# Shaping a minibinder for an actinobacterial protein domain

The target is a protein from Actinomycetota annotated as containing a putative pyridoxamine 5'-phosphate oxidase domain, and the sequence used here may be just one domain of it. The site is made mostly of β-strands, with a few adjoining loops, and displays a mixture of hydrophobic, polar and charged side chains.

Target sequence: MGIAPLSIPVEPHDIGQQLHDRPFSYLITVCDGRSHVVALVPEVDGAVLRFVSTGKTSRRDVEANPFVTVVWPPSETSEYSLIADGRATVNGEGLSIVVGRAVLHRPA

Starting design, a minibinder of 70 residues: MISEETFRELLRALAYILRRNGENGDEFTFIPLSSEEFDELYDQFLRNFDPDDESATIEFGGRTIDFSAN

Folding the sequences together gives this model.
Amino acid sequence: MGIAPLSIPVEPHDIGQQLHDRPFSYLITVCDGRSHVVALVPEVDGAVLRFVSTGKTSRRDVEANPFVTVVWPPSETSEYSLIADGRATVNGEGLSIVVGRAVLHRPA
Amino acid sequence: MISEETFRELLRALAYILRRNGENGDEFTFIPLSSEEFDELYDQFLRNFDPDDESATIEFGGRTIDFSAN
């Protein structure tokens, strides 16, 4: 019986294939020593994540620092979290994120 | 309100984010939390939880982390 890897790379445009059992995500934004975490559900289009609406803090953070992380927690069928790092742009009352890197990650 | 299990997974993800080196080519490193460390952070979360806003603030990894419902 082999040891399952701690991290498994996911191609950004394949993120949607990992989401069938993951009903929500956490959007993590950063501004100068503070991080803001909010539970939201994105629309997924290949390597692009779209939050149609977010709170004002998430948008303000993105205007100051566009690099964001989205985490889908483990599900009933997987002990791995899905973690996507990307560059966000404010779009109306929400955000669009171009994912540059994604990984399935589990604790040791 | 965020469950204890979900909070634990969020802390694990945040530890990963805070400790990863560079953007590419670096080994991903997960920083384990002891049961005692987790309990202290979760207690901090619960003490700081504002039910009207469904939000809380904790200190983790030398940063202030704001949790909110939306």
């Amino acid at each position: 019986m082999g040891i399952a890897p701690l991290s498994i790379p996911v191609e950004p445009h394949d993120i949607g294939q990992q989401l069938h059992d993951r009903p929500f995500s956490y959007l993590i934004t950063v501004c100068d020593g503070r991080s803001h975490v909010v539970a939201l559900v994105p629309e997924v289009d290949g390597a692009v994540l779209r939050f149609v609406s977010t709170g004002k803090t998430s948008r303000r953070d993105v205007e100051a620092n566009p690099f964001v992380t989205v985490v889908w927690p483990p599900s009933e069928t997987s002990e791995y979290s899905l973690i996507a790092d990307g560059r966000a742009t404010v779009n109306g009352e929400g955000l669009s994120i171009v994912v540059g890197r994604a990984v399935l990650h589990r604790p040791a | 309100m965020i469950s204890e299990e979900t909070f634990r997974e969020l802390l694990r993800a945040l530890a990963y984010i805070l400790r990863r080196n560079g953007e590419n080519g670096d080994e991903f490193t997960f920083i384990p939390l002891s049961s005692e460390e987790f309990d202290e952070l979760y207690d901090q979360f619960l003490r700081n939880f504002d039910p009207d806003d469904e939000s809380a603030t904790i200190e983790f990894g030398g940063r202030t982390i704001d949790f909110s419902a939306n």

Every structure and every effect on binding described here comes from computation, not from an experiment. Each round applies one or two mutations to the running best and compares the variant with it. Mutations always refer to the binder. At the outset, the model cannot place the binder on the target with confidence.

## The first helix and the loop beyond it

Round 1 makes Y16V/R20N, and predicted affinity stays about level. Both positions lie in the binder's first helix, where an aromatic ring becomes a small branched group and a long cation becomes a short amide. Neither version has a reliable pose, so the tie says little about what these positions need. The starting design remains the running best.

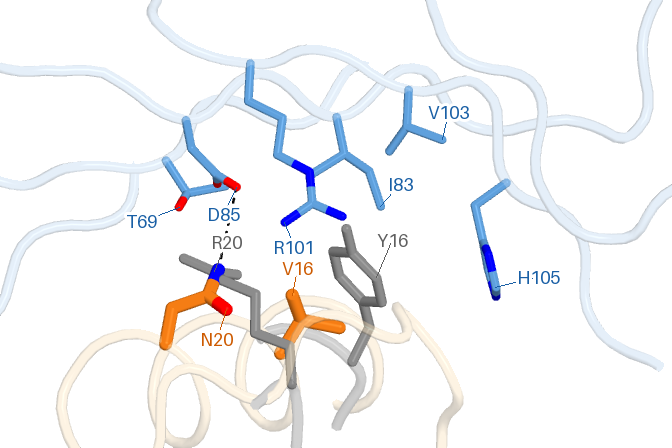
Y16V/R20N near target I83, D85, R101 and H105, with old side chains gray, new ones orange and target residues blue. The close-ups each come from a single predicted structure, whose polar contacts are dashed; the discussion ignores those that don't recur across predictions.

Round 2 tries F28Y in a binder loop, with essentially no change in predicted binding. Tyrosine adds a hydroxyl to the ring, and in the variant it forms a hydrogen bond to target R101. A plausible new contact does not by itself make a better design, and F28 stays.

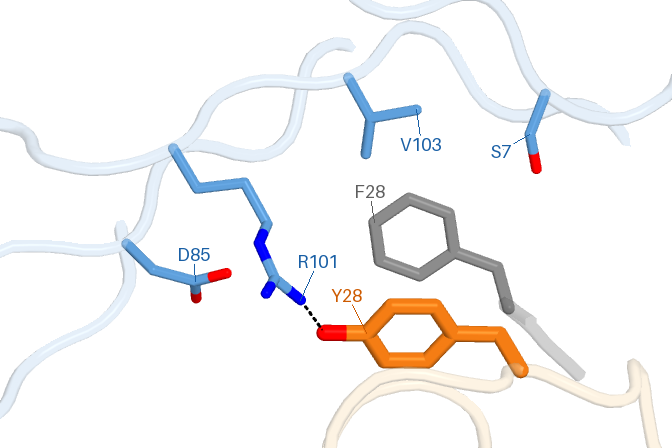
F28Y with target S7, D85, R101 and V103.

In round 3, L10R lowers predicted affinity. A hydrophobic side chain in the first helix gives way to a long, charged one. The binder's placement is uncertain both before and after, so contacts cannot explain the loss. The mutation is dropped.

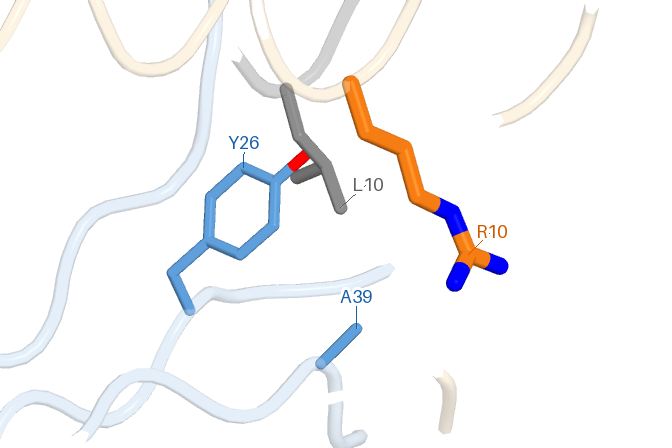
L10R near target Y26 and A39, with the old binder superimposed on the new pose.

Round 4 combines F30T/S35D, and predicted binding is stronger. The binder now takes up a definite position, with its loop residue T30 resting against target H105. Binder D35, in the second helix, makes no consistent contact with the target. The smaller, more polar threonine may let the loop settle beside the histidine, but an indirect effect of the aspartate is also possible, and neither is tested alone. Both mutations enter the running best.

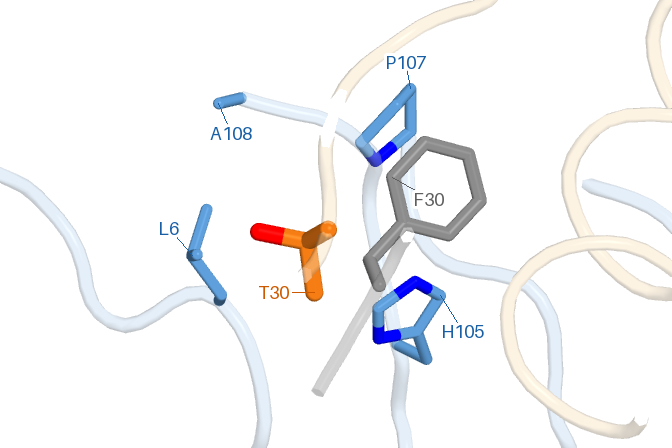
F30T beside target H105, P107 and A108.

## The helix face and the strand edge

Round 5 introduces L10P/I17H, and predicted affinity falls sharply. In the running best, binder L10 lies against target Y26, while binder I17 contacts target T69 and I83. The variant has no dependable pose. Proline lacks the backbone NH that a helix uses for hydrogen bonding, and histidine brings a polar ring to a largely nonpolar contact. Either could account for the loss, and the pair is discarded.

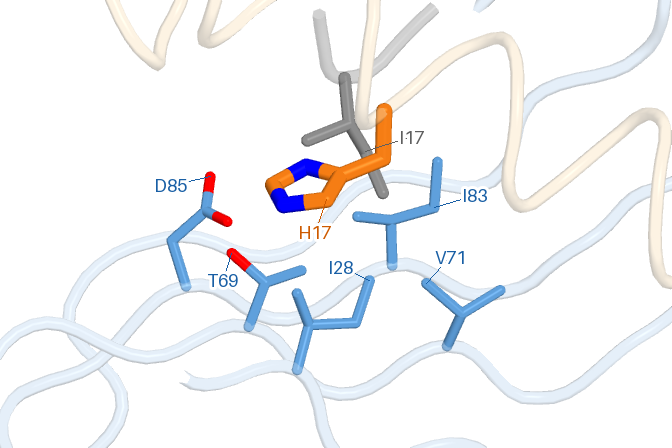
I17H among target I28, T69, V71, I83 and D85.

With R20M/D66R in round 6, predicted binding is far weaker. Before the change, binder R20 forms a salt bridge with target D85, although it also sits near the like charge of target R101. Binder D66, in the second strand, forms a salt bridge with target R34, lies against H36, and makes backbone hydrogen bonds to S35 and V37. This is strand pairing, in which the binder joins the edge of a target strand.

Methionine cannot keep the first salt bridge, and arginine at 66 would bring a positive charge toward target R34. The model no longer settles on a pose. Losing both charge pairs is a likely cause, though their shares cannot be separated, and the running best keeps R20 and D66.

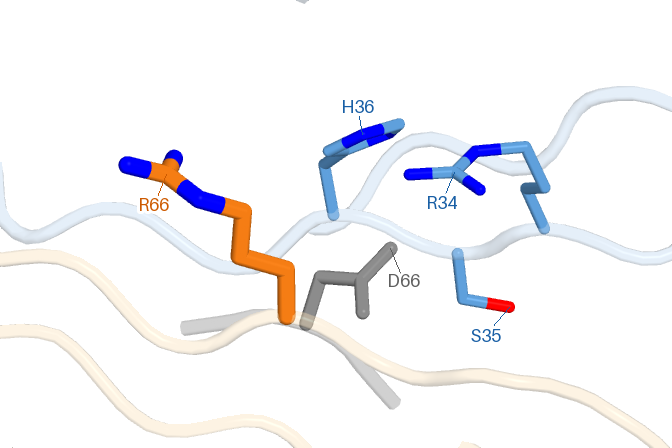
D66R beside target R34, S35 and H36.

Round 7 makes the single mutation I17L, and predicted affinity falls. Leucine touches the same target residues as isoleucine, T69 and I83, so the contacts alone do not explain the result. The two side chains are isomers that branch at different carbons, which suggests that shape matters here as well as hydrophobicity. I17 is retained.

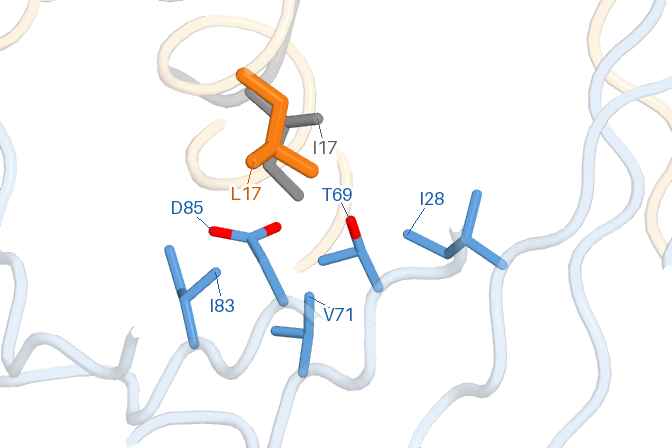
I17L with target I28, T69, V71 and I83.

Round 8 pairs R20Q/T57S and gives weaker predicted binding. Glutamine can hydrogen-bond, but it has no charge with which to replace the salt bridge from binder R20 to target D85. Binder T57, in the first strand, only grazes target R34 before losing its methyl group. The variant's pose is uncertain. The arginine is the more obvious suspect, but this pairing does not prove it responsible. Neither mutation is kept.

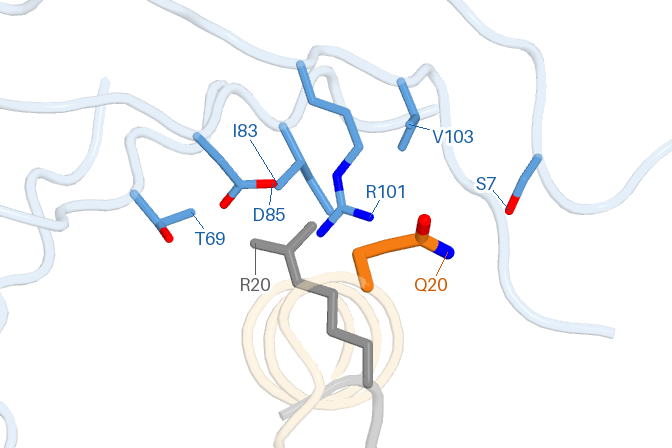
R20Q near target I83, D85 and R101, with the variant superimposed on the earlier design's pose.

## Along the helix and the C-terminal segment

Predicted affinity falls with L10I/N70G in round 9. Isoleucine at binder position 10 still lies against target Y26. At the C-terminus, binder N70 brushes target V38, L40 and G55, whereas glycine brushes V38 and A39. Elsewhere, binder R63 gains a contact with target G33, and binder T64 gains a backbone hydrogen bond to it. These additions bring no net benefit, and the contacts offer no clear reason for the decline. The running best is unchanged.

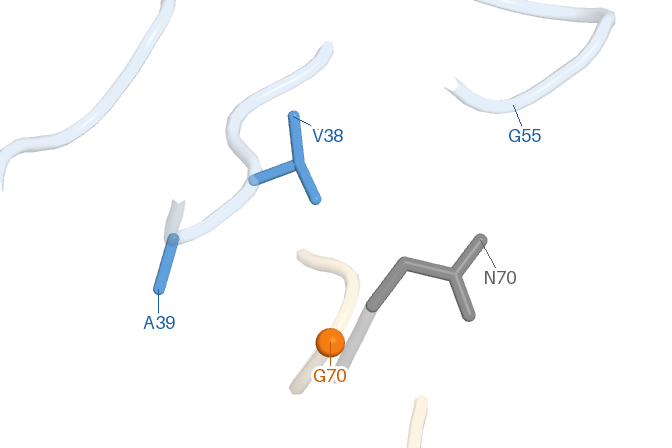
N70G near target V38, A39 and G55.

Round 10 tests R12L/R20K, and predicted binding weakens. In the running best, binder R12 rests on target P107 and binder R20 pairs with target D85. The variant cannot be placed confidently. Lysine preserves the positive charge at 20, but it is shorter than arginine and lacks the flat guanidinium group that can make two hydrogen bonds to a carboxylate. That difference may matter, as may the shorter reach of leucine at 12. Both arginines stay.

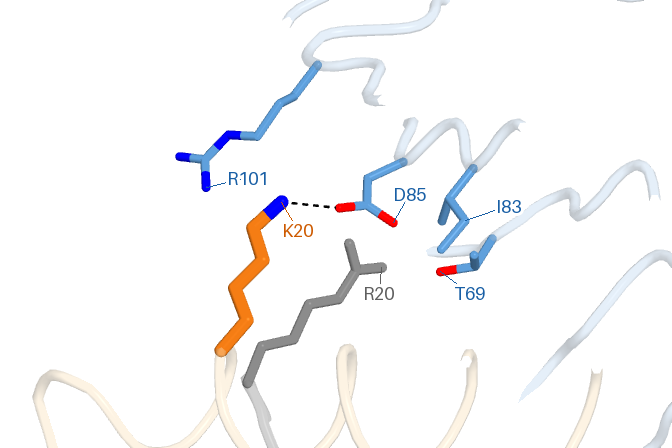
R20K with target T69, I83, D85 and R101.

For R63D/N70A in round 11, predicted affinity drops. Binder R63, in the second strand, hydrogen-bonds to target S35; the shorter, oppositely charged aspartate loses that bond and makes only slight contact with target G33. Binder A70 does settle against target L40. One reading is that this small nonpolar contact fails to repay the lost hydrogen bond. The variant is set aside.

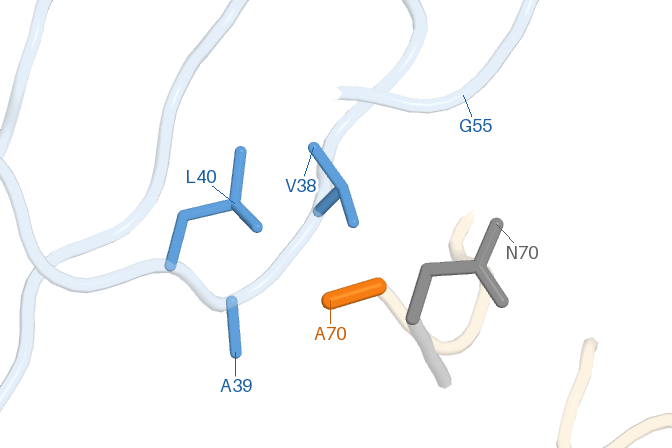
N70A beside target V38, A39, L40 and G55.

Round 12 brings Y16H/I65V, for which predicted binding is weaker. Binder Y16 spreads its ring over target I83, V103 and H105, while histidine instead hydrogen-bonds to target D85. In the second strand, binder I65 lightly touches target S35 and V37, and valine sits more firmly against S35.

The binder also shifts as a whole. Its T6, E9 and L10 gain contacts with target P73, S81 and V71, respectively. Binder E9 leaves target P74, binder I17 leaves target I83, and binder R20 moves away from target R101. The loss of packing around target I83 may outweigh the gains, though the shift cannot be assigned to one mutation. Y16 and I65 remain.

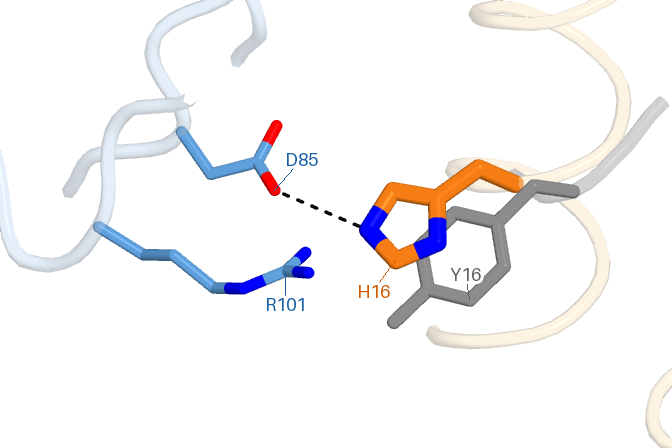
Y16H near target D85 and R101, with the old binder superimposed on the new pose.

Round 13 makes T6E/S68A, and predicted affinity rises. Binder T6, early in the first helix, lies against target Y26, which glutamate only skims. Binder position 68 keeps its backbone hydrogen bond to target V37, and binder N70 gains a contact with target T54. These changes do not clearly explain the gain. Glutamate near a helix's N-terminus can stabilize the helix, and alanine may suit the nonpolar surroundings of the target strand, but both ideas are inferences. The two mutations are carried forward together.

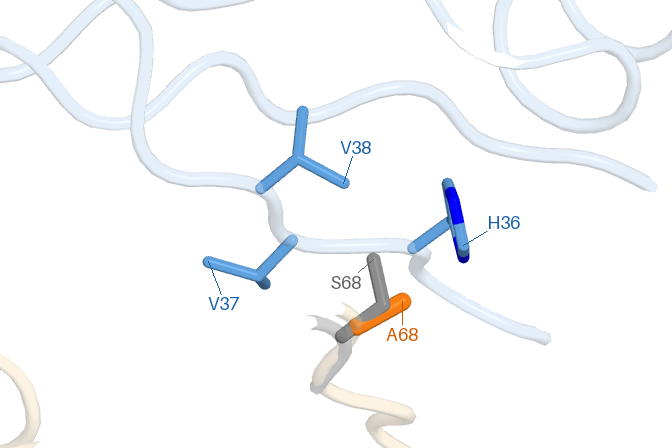
S68A alongside target H36, V37 and V38.

## The middle of the first helix

In round 14, E6I/A13L makes predicted binding much weaker. Binder position 6 stays in marginal contact with target Y26. Binder A13 only just reaches target V71, S81 and I83, and leucine presses against V71 and S81. Meanwhile, binder R12 loses target P107, binder Y16 loses target V103, and binder N70 loses target T54. The bulkier leucine may wedge the helix away from its other partners, although a contribution from E6I cannot be excluded. The running best stands.

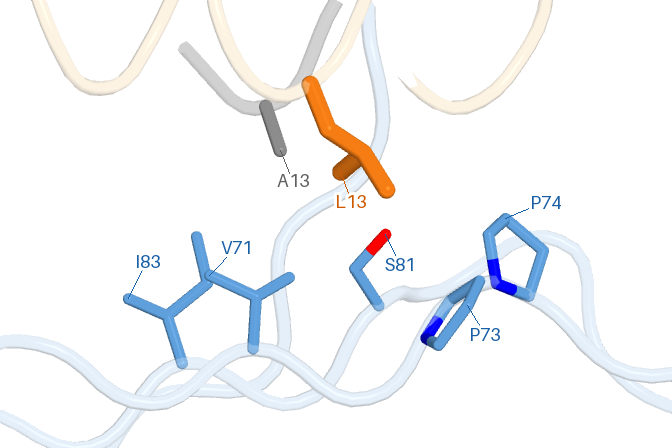
A13L among target V71, P73, P74, S81 and I83.

Round 15 tries A13D alone, and predicted binding becomes stronger. Where alanine makes only faint contact, aspartate packs against target V71 and I83 and hydrogen-bonds to target S81. It appears long enough to fill the space and reach the serine hydroxyl, which would help offset the cost of placing a carboxylate among hydrophobic residues. With no second mutation involved, the gain belongs to D13, which joins the running best.

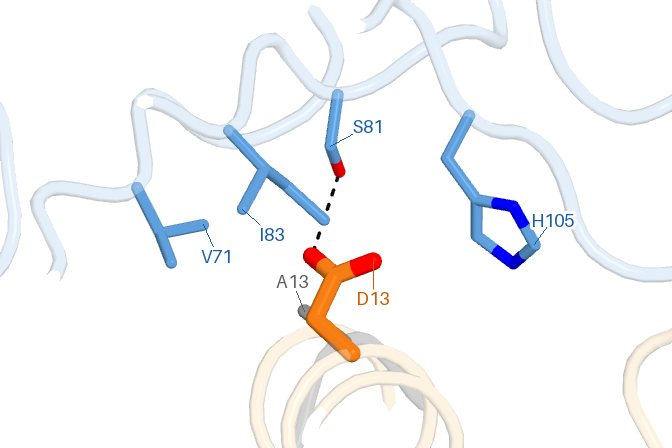
A13D with target V71, S81, I83 and H105.

Round 16 makes D13E/Y16M, and predicted affinity falls steeply. The running best has binder D13 bonded to target S81 and binder Y16 lying on target I83 and H105; the variant has no trustworthy pose. Glutamate keeps the charge but adds a methylene, which may push the carboxylate past the serine. Methionine is hydrophobic but lacks tyrosine's flat ring. Either change could be responsible, and neither is adopted.

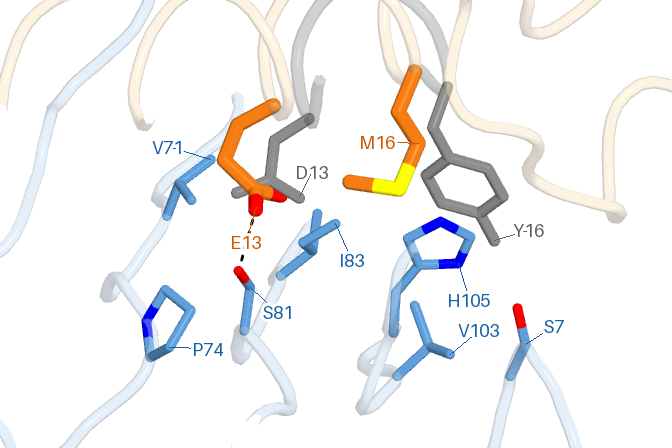
D13E/Y16M near target V71, S81, I83, V103 and H105.

## What this target wants from a binder

The best design overall is the one from round 15, carrying T6E/A13D/F30T/S35D/S68A. Its predicted binding is far stronger than that of the starting design, and its interface is modelled with confidence.

Final sequence: MISEEEFRELLRDLAYILRRNGENGDEFTTIPLSDEEFDELYDQFLRNFDPDDESATIEFGGRTIDFAAN

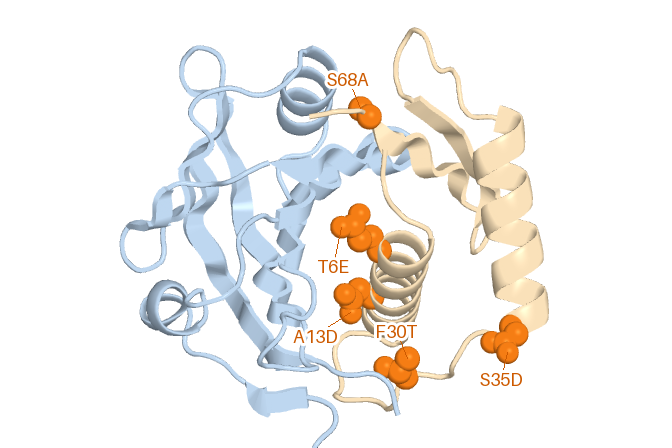
The whole final complex, with the target pale blue, the binder pale orange and the side chains that differ from the start shown as orange spheres.

The predictions favor a binder that lays a helix across the target's strands and pairs a strand with their edge. At the center of the helix, they favor a short, hydrogen-bonding aspartate at 13 for target S81, tyrosine at 16 over target I83 and H105, and isoleucine at 17 against I83. Arginine at 20 supplies the salt bridge to target D85. The preferences at 13 and 17 have support from single mutations, while those at 16 and 20 rest on paired ones.

Around this center, binder I2 and L10 provide nonpolar contact with target Y26, and binder E9 and R12 rest on target P74 and P107, respectively. The small, polar binder T30 hydrogen-bonds to target H105 and touches P107. Along the strand, binder T64, D66 and A68 make backbone hydrogen bonds with target S35 and V37, and binder F67 covers V37. The acidic side chain of binder D66 pairs with target R34 and hydrogen-bonds to H36.

The predictions argue against leucine at 17 and arginine at 10. With less certainty, since the mutations come in pairs, they also disfavor proline within the helix, side chains larger than aspartate at 13, replacing Y16 or R20, and reversing the charge at 63 or 66. Overall, they favor side chains whose length and shape fit their place, since extra contacts alone do not reliably raise predicted affinity.